# A minibinder for the signal recognition particle 19 kDa protein

The target is the signal recognition particle 19 kDa protein from a Thermoplasmatota archaeon.

Target sequence: MVRKERKTWIIYPEYFDKSKSRSEGRRVPTELSVSSPKLKEIGAILDSLDIPNRLEKYQHHPASWYEGNGRVFIPKQKGSKQEILKIIAEKLKERKKEQ

Starting binder sequence: GEEELEEALDEELDEEFGEELDEFEEMLGPHGYLLMRNLYRMLRNGTISERDARRFREILRRYRNYSPYEIAERIEDERLRNIMLSVIRRIQQ

Modelled complex:
């Protein structure tokens, strides 16, 4: 049986966290990062971009040692994953400036 | 400082290997990304060979449903196993 092609990307809040090193999970430059990014903020940004998304807040995963800060699933977008991460980061910064 | 040098190197690795690193994150979660980025850092600085890197990729793909220490236990080559253990410990700091 042929394995189905993967069709989603997973996005973690740690990707955008200015307090994290890249070894701790940050995926965008610190200048594009924010303090305390929240899962539902990322979901709201994806909603505003009209990108379908599914939030997963709690994960009991004995085989995994990653932090339980939630994750979001989106369909793969045109372009690279890094491109969408930078867009999300910019929107997160806009939200933090308004606060 | 040491953190600033790591930042610059990690940015280079993300640019060069980002699609492959994303594949391992999809497979193994965020620590899969971190495992492979640390291994590619070692490849770039000569600590491991290209052949070693290919073997680590195969091992991670084969045992993707196992915990990190369970994966390390399945590495028969003592040198490669010790490298994997050192990376796992670094990530868990």
């Amino acid at each position: 049986m042929v394995r189905k092609e993967r069709k989603t990307w997973i996005i973690y809040p740690e990707y955008f966290d200015k307090s994290k090193s890249r070894s701790e999970g940050r995926r965008v430059p610190t200048e594009l990062s924010v303090s305390s990014p929240k899962l539902k903020e990322i979901g709201a940004i994806l909603d505003s971009l009209d990108i379908p998304n599914r939030l997963e807040k709690y994960q009991h995963h004995p085989a995994s040692w990653y932090e339980g800060n939630g994750r979001v699933f989106i369909p793969k977008q045109k372009g690279s994953k890094q491109e969408i991460l930078k867009i999300i980061a910019e929107k997160l910064k806009e939200r933090k400036k308004e606060q | 400082g040491e953190e600033e040098l790591e930042e610059a190197l990690d940015e280079e690795l993300d640019e060069e290997f980002g699609e492959e690193l994303d594949e391992f994150e999809e497979m193994l979660g965020p620590h899969g990304y971190l495992l492979m980025r640390n291994l590619y850092r070692m490849l770039r600085n000569g600590t491991i060979s290209e052949r070693d890197a290919r073997r680590f990729r195969e091992i991670l793909r084969r045992y993707r449903n196992y915990s990190p220490y369970e994966i390390a236990e399945r590495i028969e080559d003592e040198r490669l196993r010790n490298i994997m253990l050192s990376v796992i410990r670094r990530i868990q700091q």

All structures and binding effects described here are computed, not measured.

## P30A

In what direction, if any, would the binder mutation P30A move predicted binding? Neither way; it stays about level. P30, in helix 2, rests against target Y12 and Y66. The alanine variant's pose is too uncertain to say what replaces those contacts. The starting design remains the current lead.

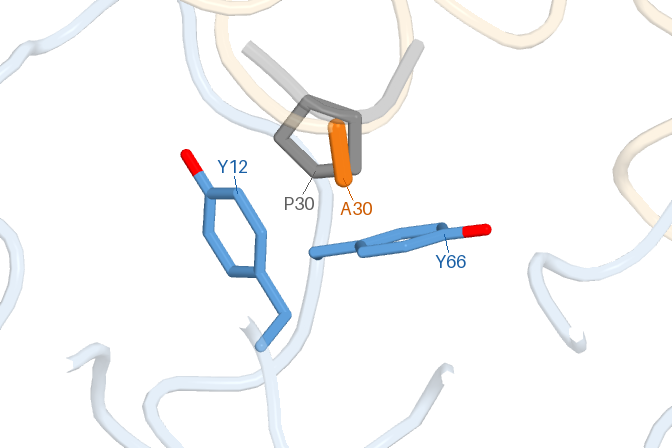
P30A beside target Y12 and Y66, with the old side chain in gray, the new one in orange and target residues in blue. These views use one predicted model apiece and draw its polar contacts as dashes; the text goes by what most predictions agree on, which may be fewer bonds.

## Q92F

Does Q92F compromise predicted binding relative to the current lead? No, it roughly matches it. In helix 5, glutamine makes no lasting target contact, whereas phenylalanine reaches target W65. Binder L28 also meets W65, but binder H31 loses target Y66, so gains and losses may cancel. The mutation is not kept.

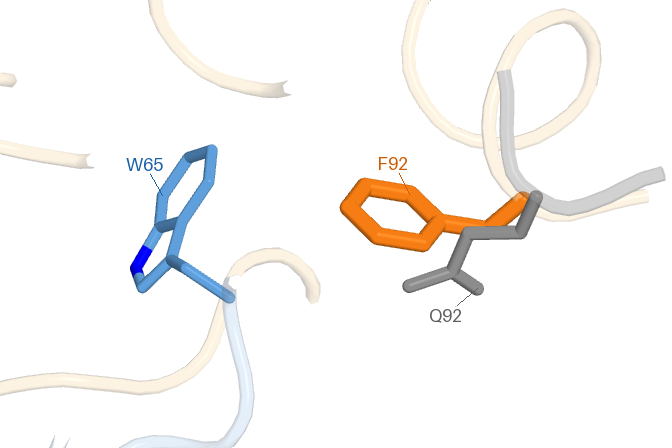
Q92F shown with target W65.

## E23Y

Does E23Y affect how the binder is predicted to hold the target? It doesn't appear to. The helix 1 glutamate only grazes target R6, while tyrosine lies against it, and binder E11 gains a salt bridge to target K86. These additions bring no clear benefit, so E23 stays.

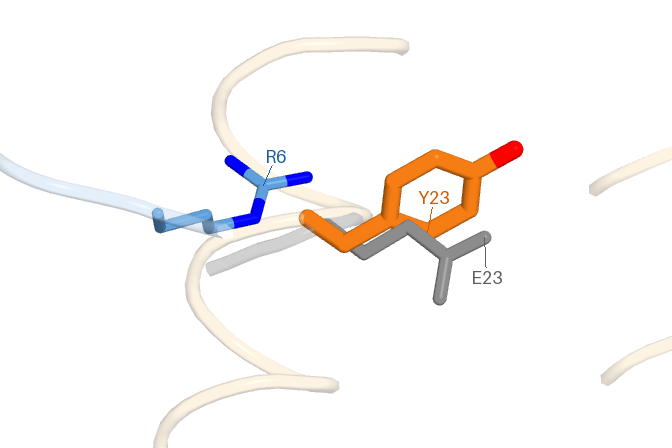
E23Y near target R6, with the old binder overlaid on the new pose.

## E7M

How does E7M change predicted affinity? It probably raises it. E7, in helix 1, forms salt bridges with target R22 and R26. Methionine gives these up but still lies along R22 and also reaches target V28 and P29, a nonpolar patch that plausibly suits it better. Elsewhere, binder E3, E11 and E19 gain contacts with target T30, Q82 and K76, respectively. This variant becomes the current lead.

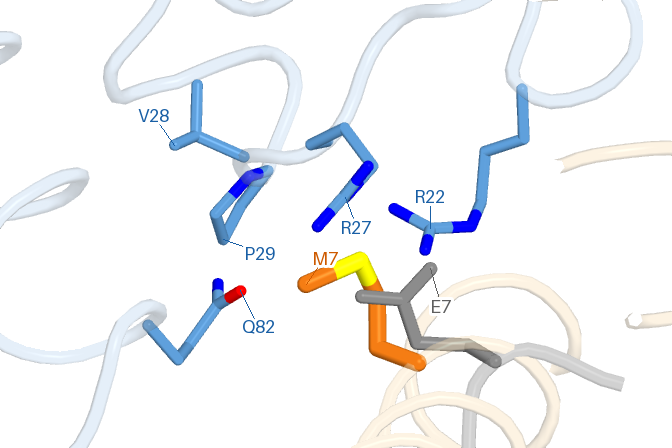
E7M among target R22, R27, V28, P29 and Q82, with the old binder overlaid on the new pose.

## L28F

Which way, if at all, does L28F move modelled binding? Upward. The helix 1 leucine only brushes target H61 and W65, whereas phenylalanine settles against both, likely because its broad ring better spans the gap. Binder L60 also meets W65, and binder E19 meets target R6. F28 is carried forward.

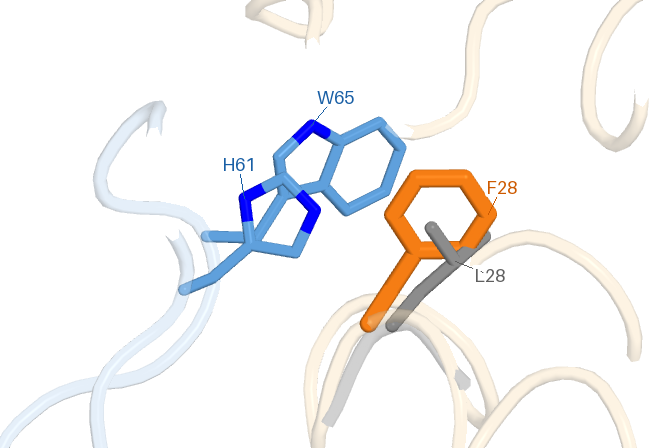
L28F beside target H61 and W65.

## D22E

Is D22E expected to compromise binding? No, it is an improvement. In the current lead, D22 of helix 1 forms a salt bridge with target K81. Glutamate keeps that bridge, touches target W9 and hydrogen-bonds to the backbone of target I10. One extra methylene seems to supply the reach, and binder E19 no longer sits close to the like-charged target E5. E22 joins the lead.

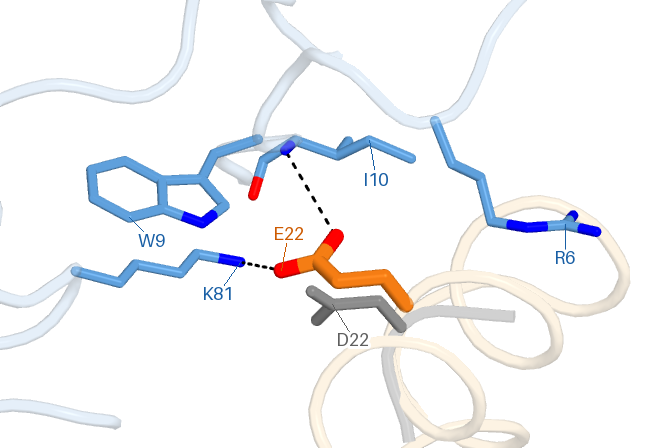
D22E with target R6, W9, I10 and K81.

## S67F

Does S67F affect computed binding? It seems to: binding improves. This loop serine skims target A63 and W65, while phenylalanine covers target P62 and A63, a natural nonpolar seat for a ring. Binder M84 and V87 also reach W65 and binder D14 pairs with target R27, although two backbone hydrogen bonds to the target disappear. The mutation is kept.

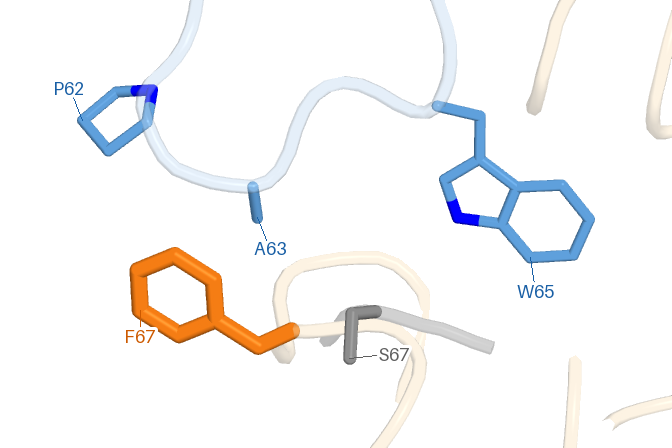
S67F next to target P62, A63 and W65.

## D14E and Q92M

What do D14E and Q92M together do to predicted affinity? They probably raise it. In helix 1, E14 retains the aspartate's salt bridge to target R27. In helix 5, M92 just grazes target W65, where glutamine had no lasting contact. Binder H31 gains a hydrogen bond to the W65 backbone and binder L34 reaches target G25, while binder M84 and V87 leave W65. Neither mutation can be credited alone, and both enter the current lead.

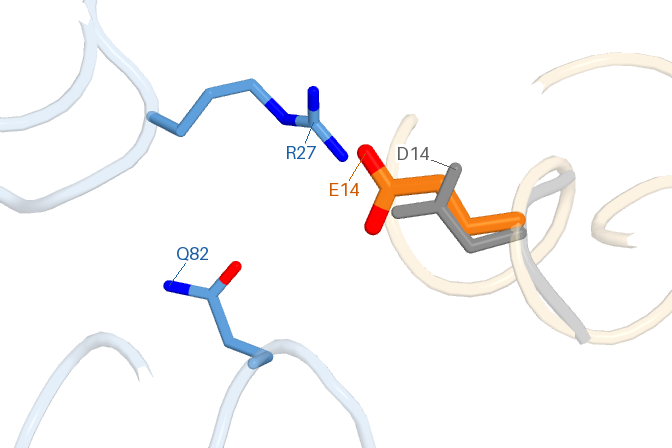
D14E with target R27 and Q82.

## E3Q

In what direction, if any, would E3Q shift predicted binding? Sharply downward. E3, early in helix 1, forms a salt bridge with target R26 and hydrogen-bonds to the side chain and backbone of target T30. Glutamine hydrogen-bonds to both residues and even to target E31, formerly an unfavorable neighbor, but cannot form the bridge. That suggests the charge matters, though binder L34 also loses target G25. E3 is retained.

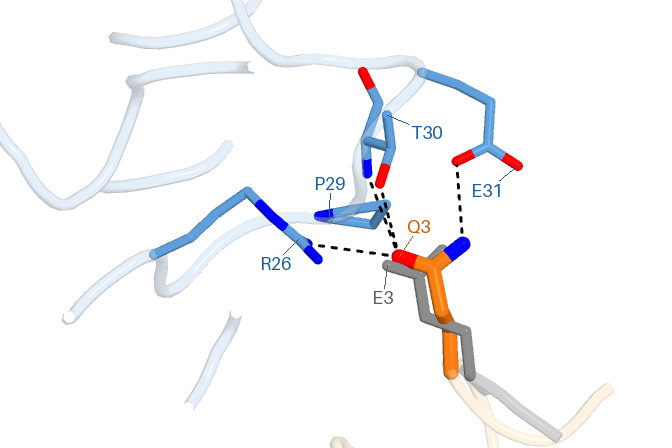
E3Q among target R26, P29, T30 and E31.

## E3D and I71E

Do E3D and I71E compromise modelled binding? Yes, severely. D3 preserves the glutamate's contacts with target R26 and T30. In helix 4, I71 leans on target W65, but E71 makes no lasting contact, and binder P68 and F67 lose target W65 and A63, respectively. A charge in this nonpolar cluster is the likelier cause, though the shorter acid at position 3 cannot be cleared. Both mutations are dropped.

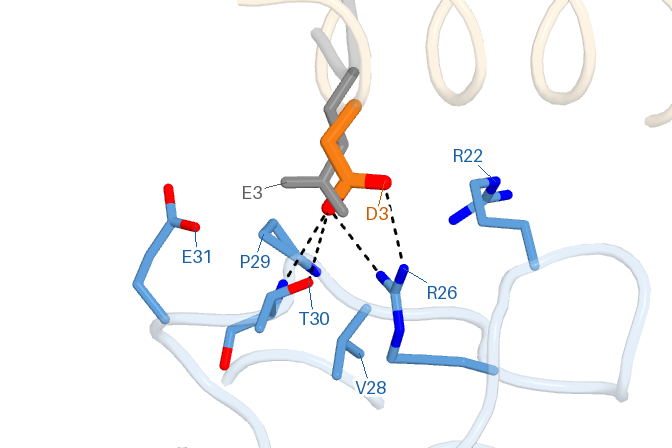
E3D with target R22, R26, V28, P29, T30 and E31.

## E19M and F67Q

Do E19M and F67Q affect predicted binding? They seem to: it weakens greatly. E19, in helix 1, contacts target R6, hydrogen-bonds to its backbone and pairs with target K76; methionine does none of this. In the loop, Q67 trades the ring's cover of target P62 and A63 for a hydrogen bond to the P62 backbone. The pose shifts, and binder E3 loses target T30. Either mutation could be responsible, and neither is kept.

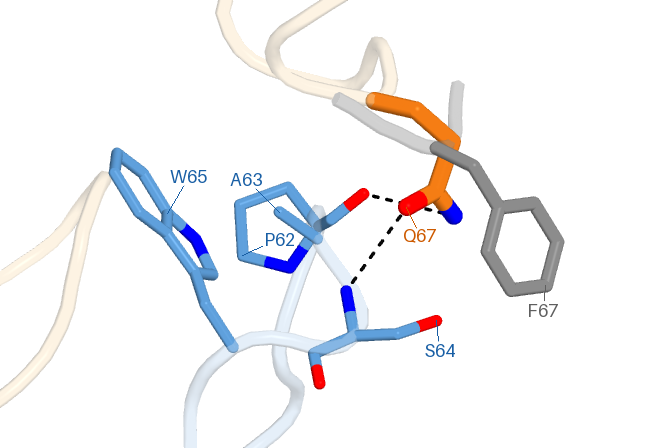
F67Q beside target P62, A63, S64 and W65.

## E25A

How does E25A change expected affinity? It probably lowers it. E25, in helix 1, lies against target Y12 and Y15, hydrogen-bonds to Y15 and forms salt bridges with target R27 and K81. Alanine retains only a backbone hydrogen bond to Y12, so the site appears to need the long acidic side chain. The current lead stands.

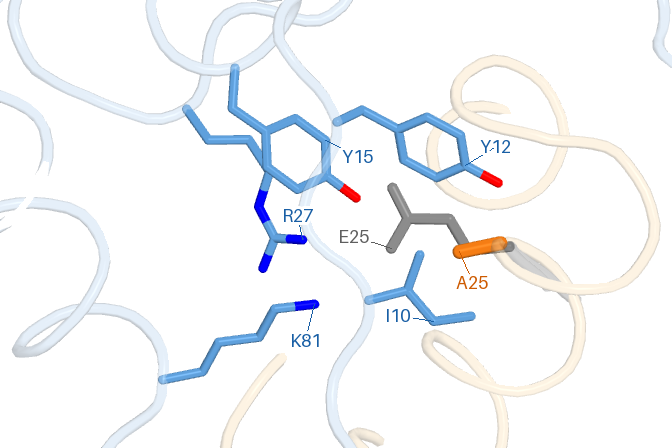
E25A among target I10, Y12, Y15, R27 and K81.

## L60V

Where, if anywhere, does L60V take predicted binding? Downward. L60, in helix 3, touches target W65, and valine loses that contact. Both are hydrophobic, so the shorter reach is the likely explanation. L60 stays.

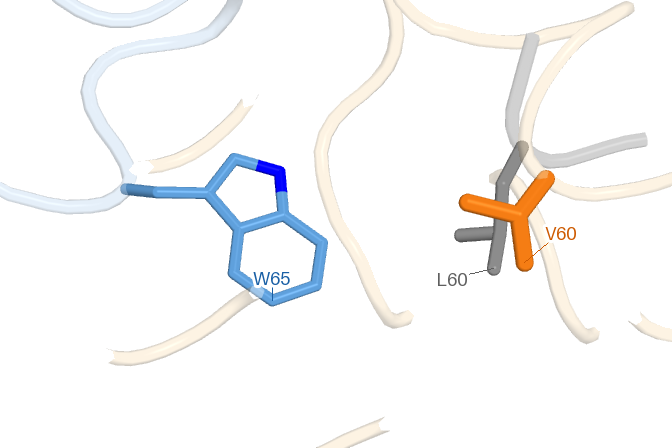
L60V shown with target W65.

## M7Y

Does M7Y compromise computed binding relative to the current lead? Yes, by a wide margin. Tyrosine keeps methionine's contacts with target R22, V28 and P29, adds target R27 and hydrogen-bonds to the V28 backbone. However, binder E6 loses R22, and binder L34 loses target E24 and G25. The rigid ring may disturb the surrounding fit where flexible methionine adapts. M7 remains.

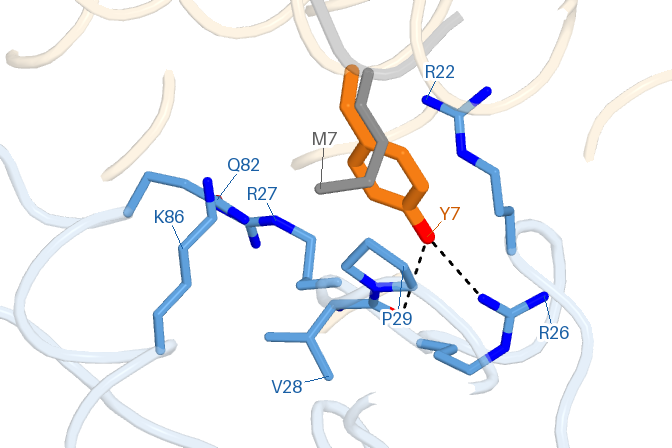
M7Y with target R22, R26, R27, V28, P29, Q82 and K86.

## R37Y

Does R37Y affect modelled binding? It seems to: binding becomes much weaker. R37, in helix 2, sits near the like-charged target R22, so replacing it might look helpful. Yet tyrosine hardly reaches R22, binder M7 loses that residue, and binder E19 and E22 stop resting against target R6. New contacts form with target Q82, K81 and W65, leaving the size of the drop unexplained. R37 is retained.

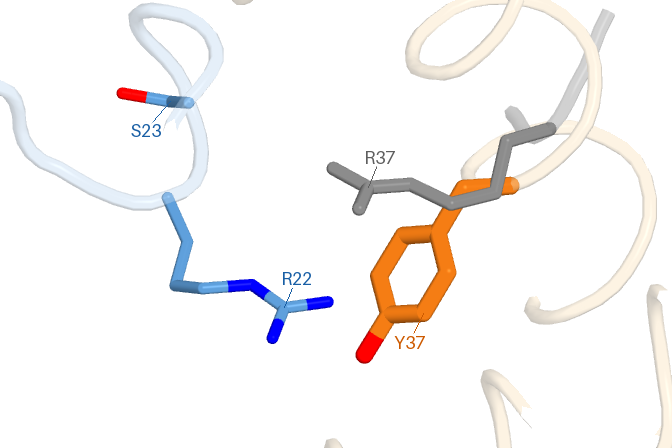
R37Y near target R22 and S23.

## E26P

How does E26P change predicted affinity? It probably lowers it. Proline preserves this helix 1 position's contact with target I10 and backbone hydrogen bond to target R71, but loses the salt bridge to target R6. Binder E19 and E22 also let go of R6. The missing charge may be responsible, and proline could also strain the helix. The mutation is not kept.

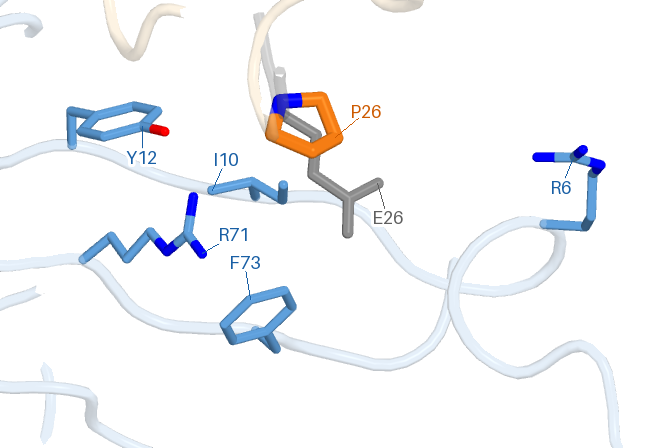
E26P among target R6, I10, Y12, R71 and F73.

## The resulting design

The best design carries E7M, D14E, D22E, L28F, S67F and Q92M. It is predicted to bind far better than the starting design, with a confidently modelled interface.

Final binder sequence: GEEELEMALDEELEEEFGEELEEFEEMFGPHGYLLMRNLYRMLRNGTISERDARRFREILRRYRNYFPYEIAERIEDERLRNIMLSVIRRIMQ

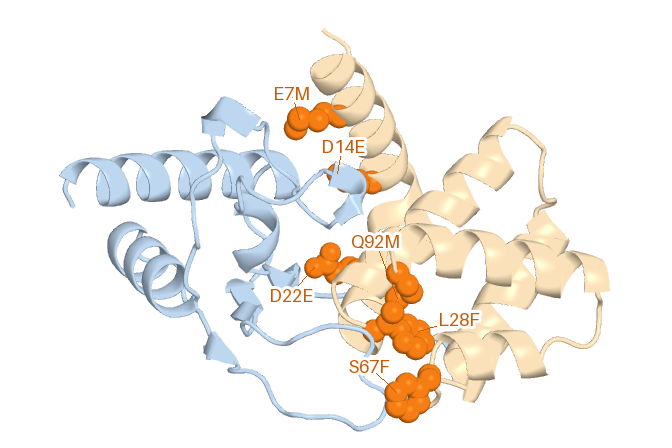
The whole final complex, with the target in pale blue, the binder in pale orange and side chains that differ from the start as orange spheres.

## What this target wants

The predictions favor acids along binder helix 1, facing the target's basic residues: E3 at R26, E22 at K81, E25 at R27 and K81, and E26 at R6. Length appears to matter at position 22, where glutamate beats aspartate. Binder E14 and E19 also form salt bridges, though neither is tested alone. Within this charged helix, position 7 does best with flexible, nonpolar methionine against target R22, V28 and P29.

They also favor hydrophobic side chains with enough reach around target W65, supplied by binder F28, L35, L60, P68 and I71, with binder F67 covering target P62 and A63.

The models argue against removing the charge at binder position 3, 25 or 26, shortening L60, or placing tyrosine at 7 or 37. Polar replacements at 67 and 71 are suspect, although each comes paired with another mutation. Extra contact alone, as with Y23 or F92, does not ensure better predicted binding.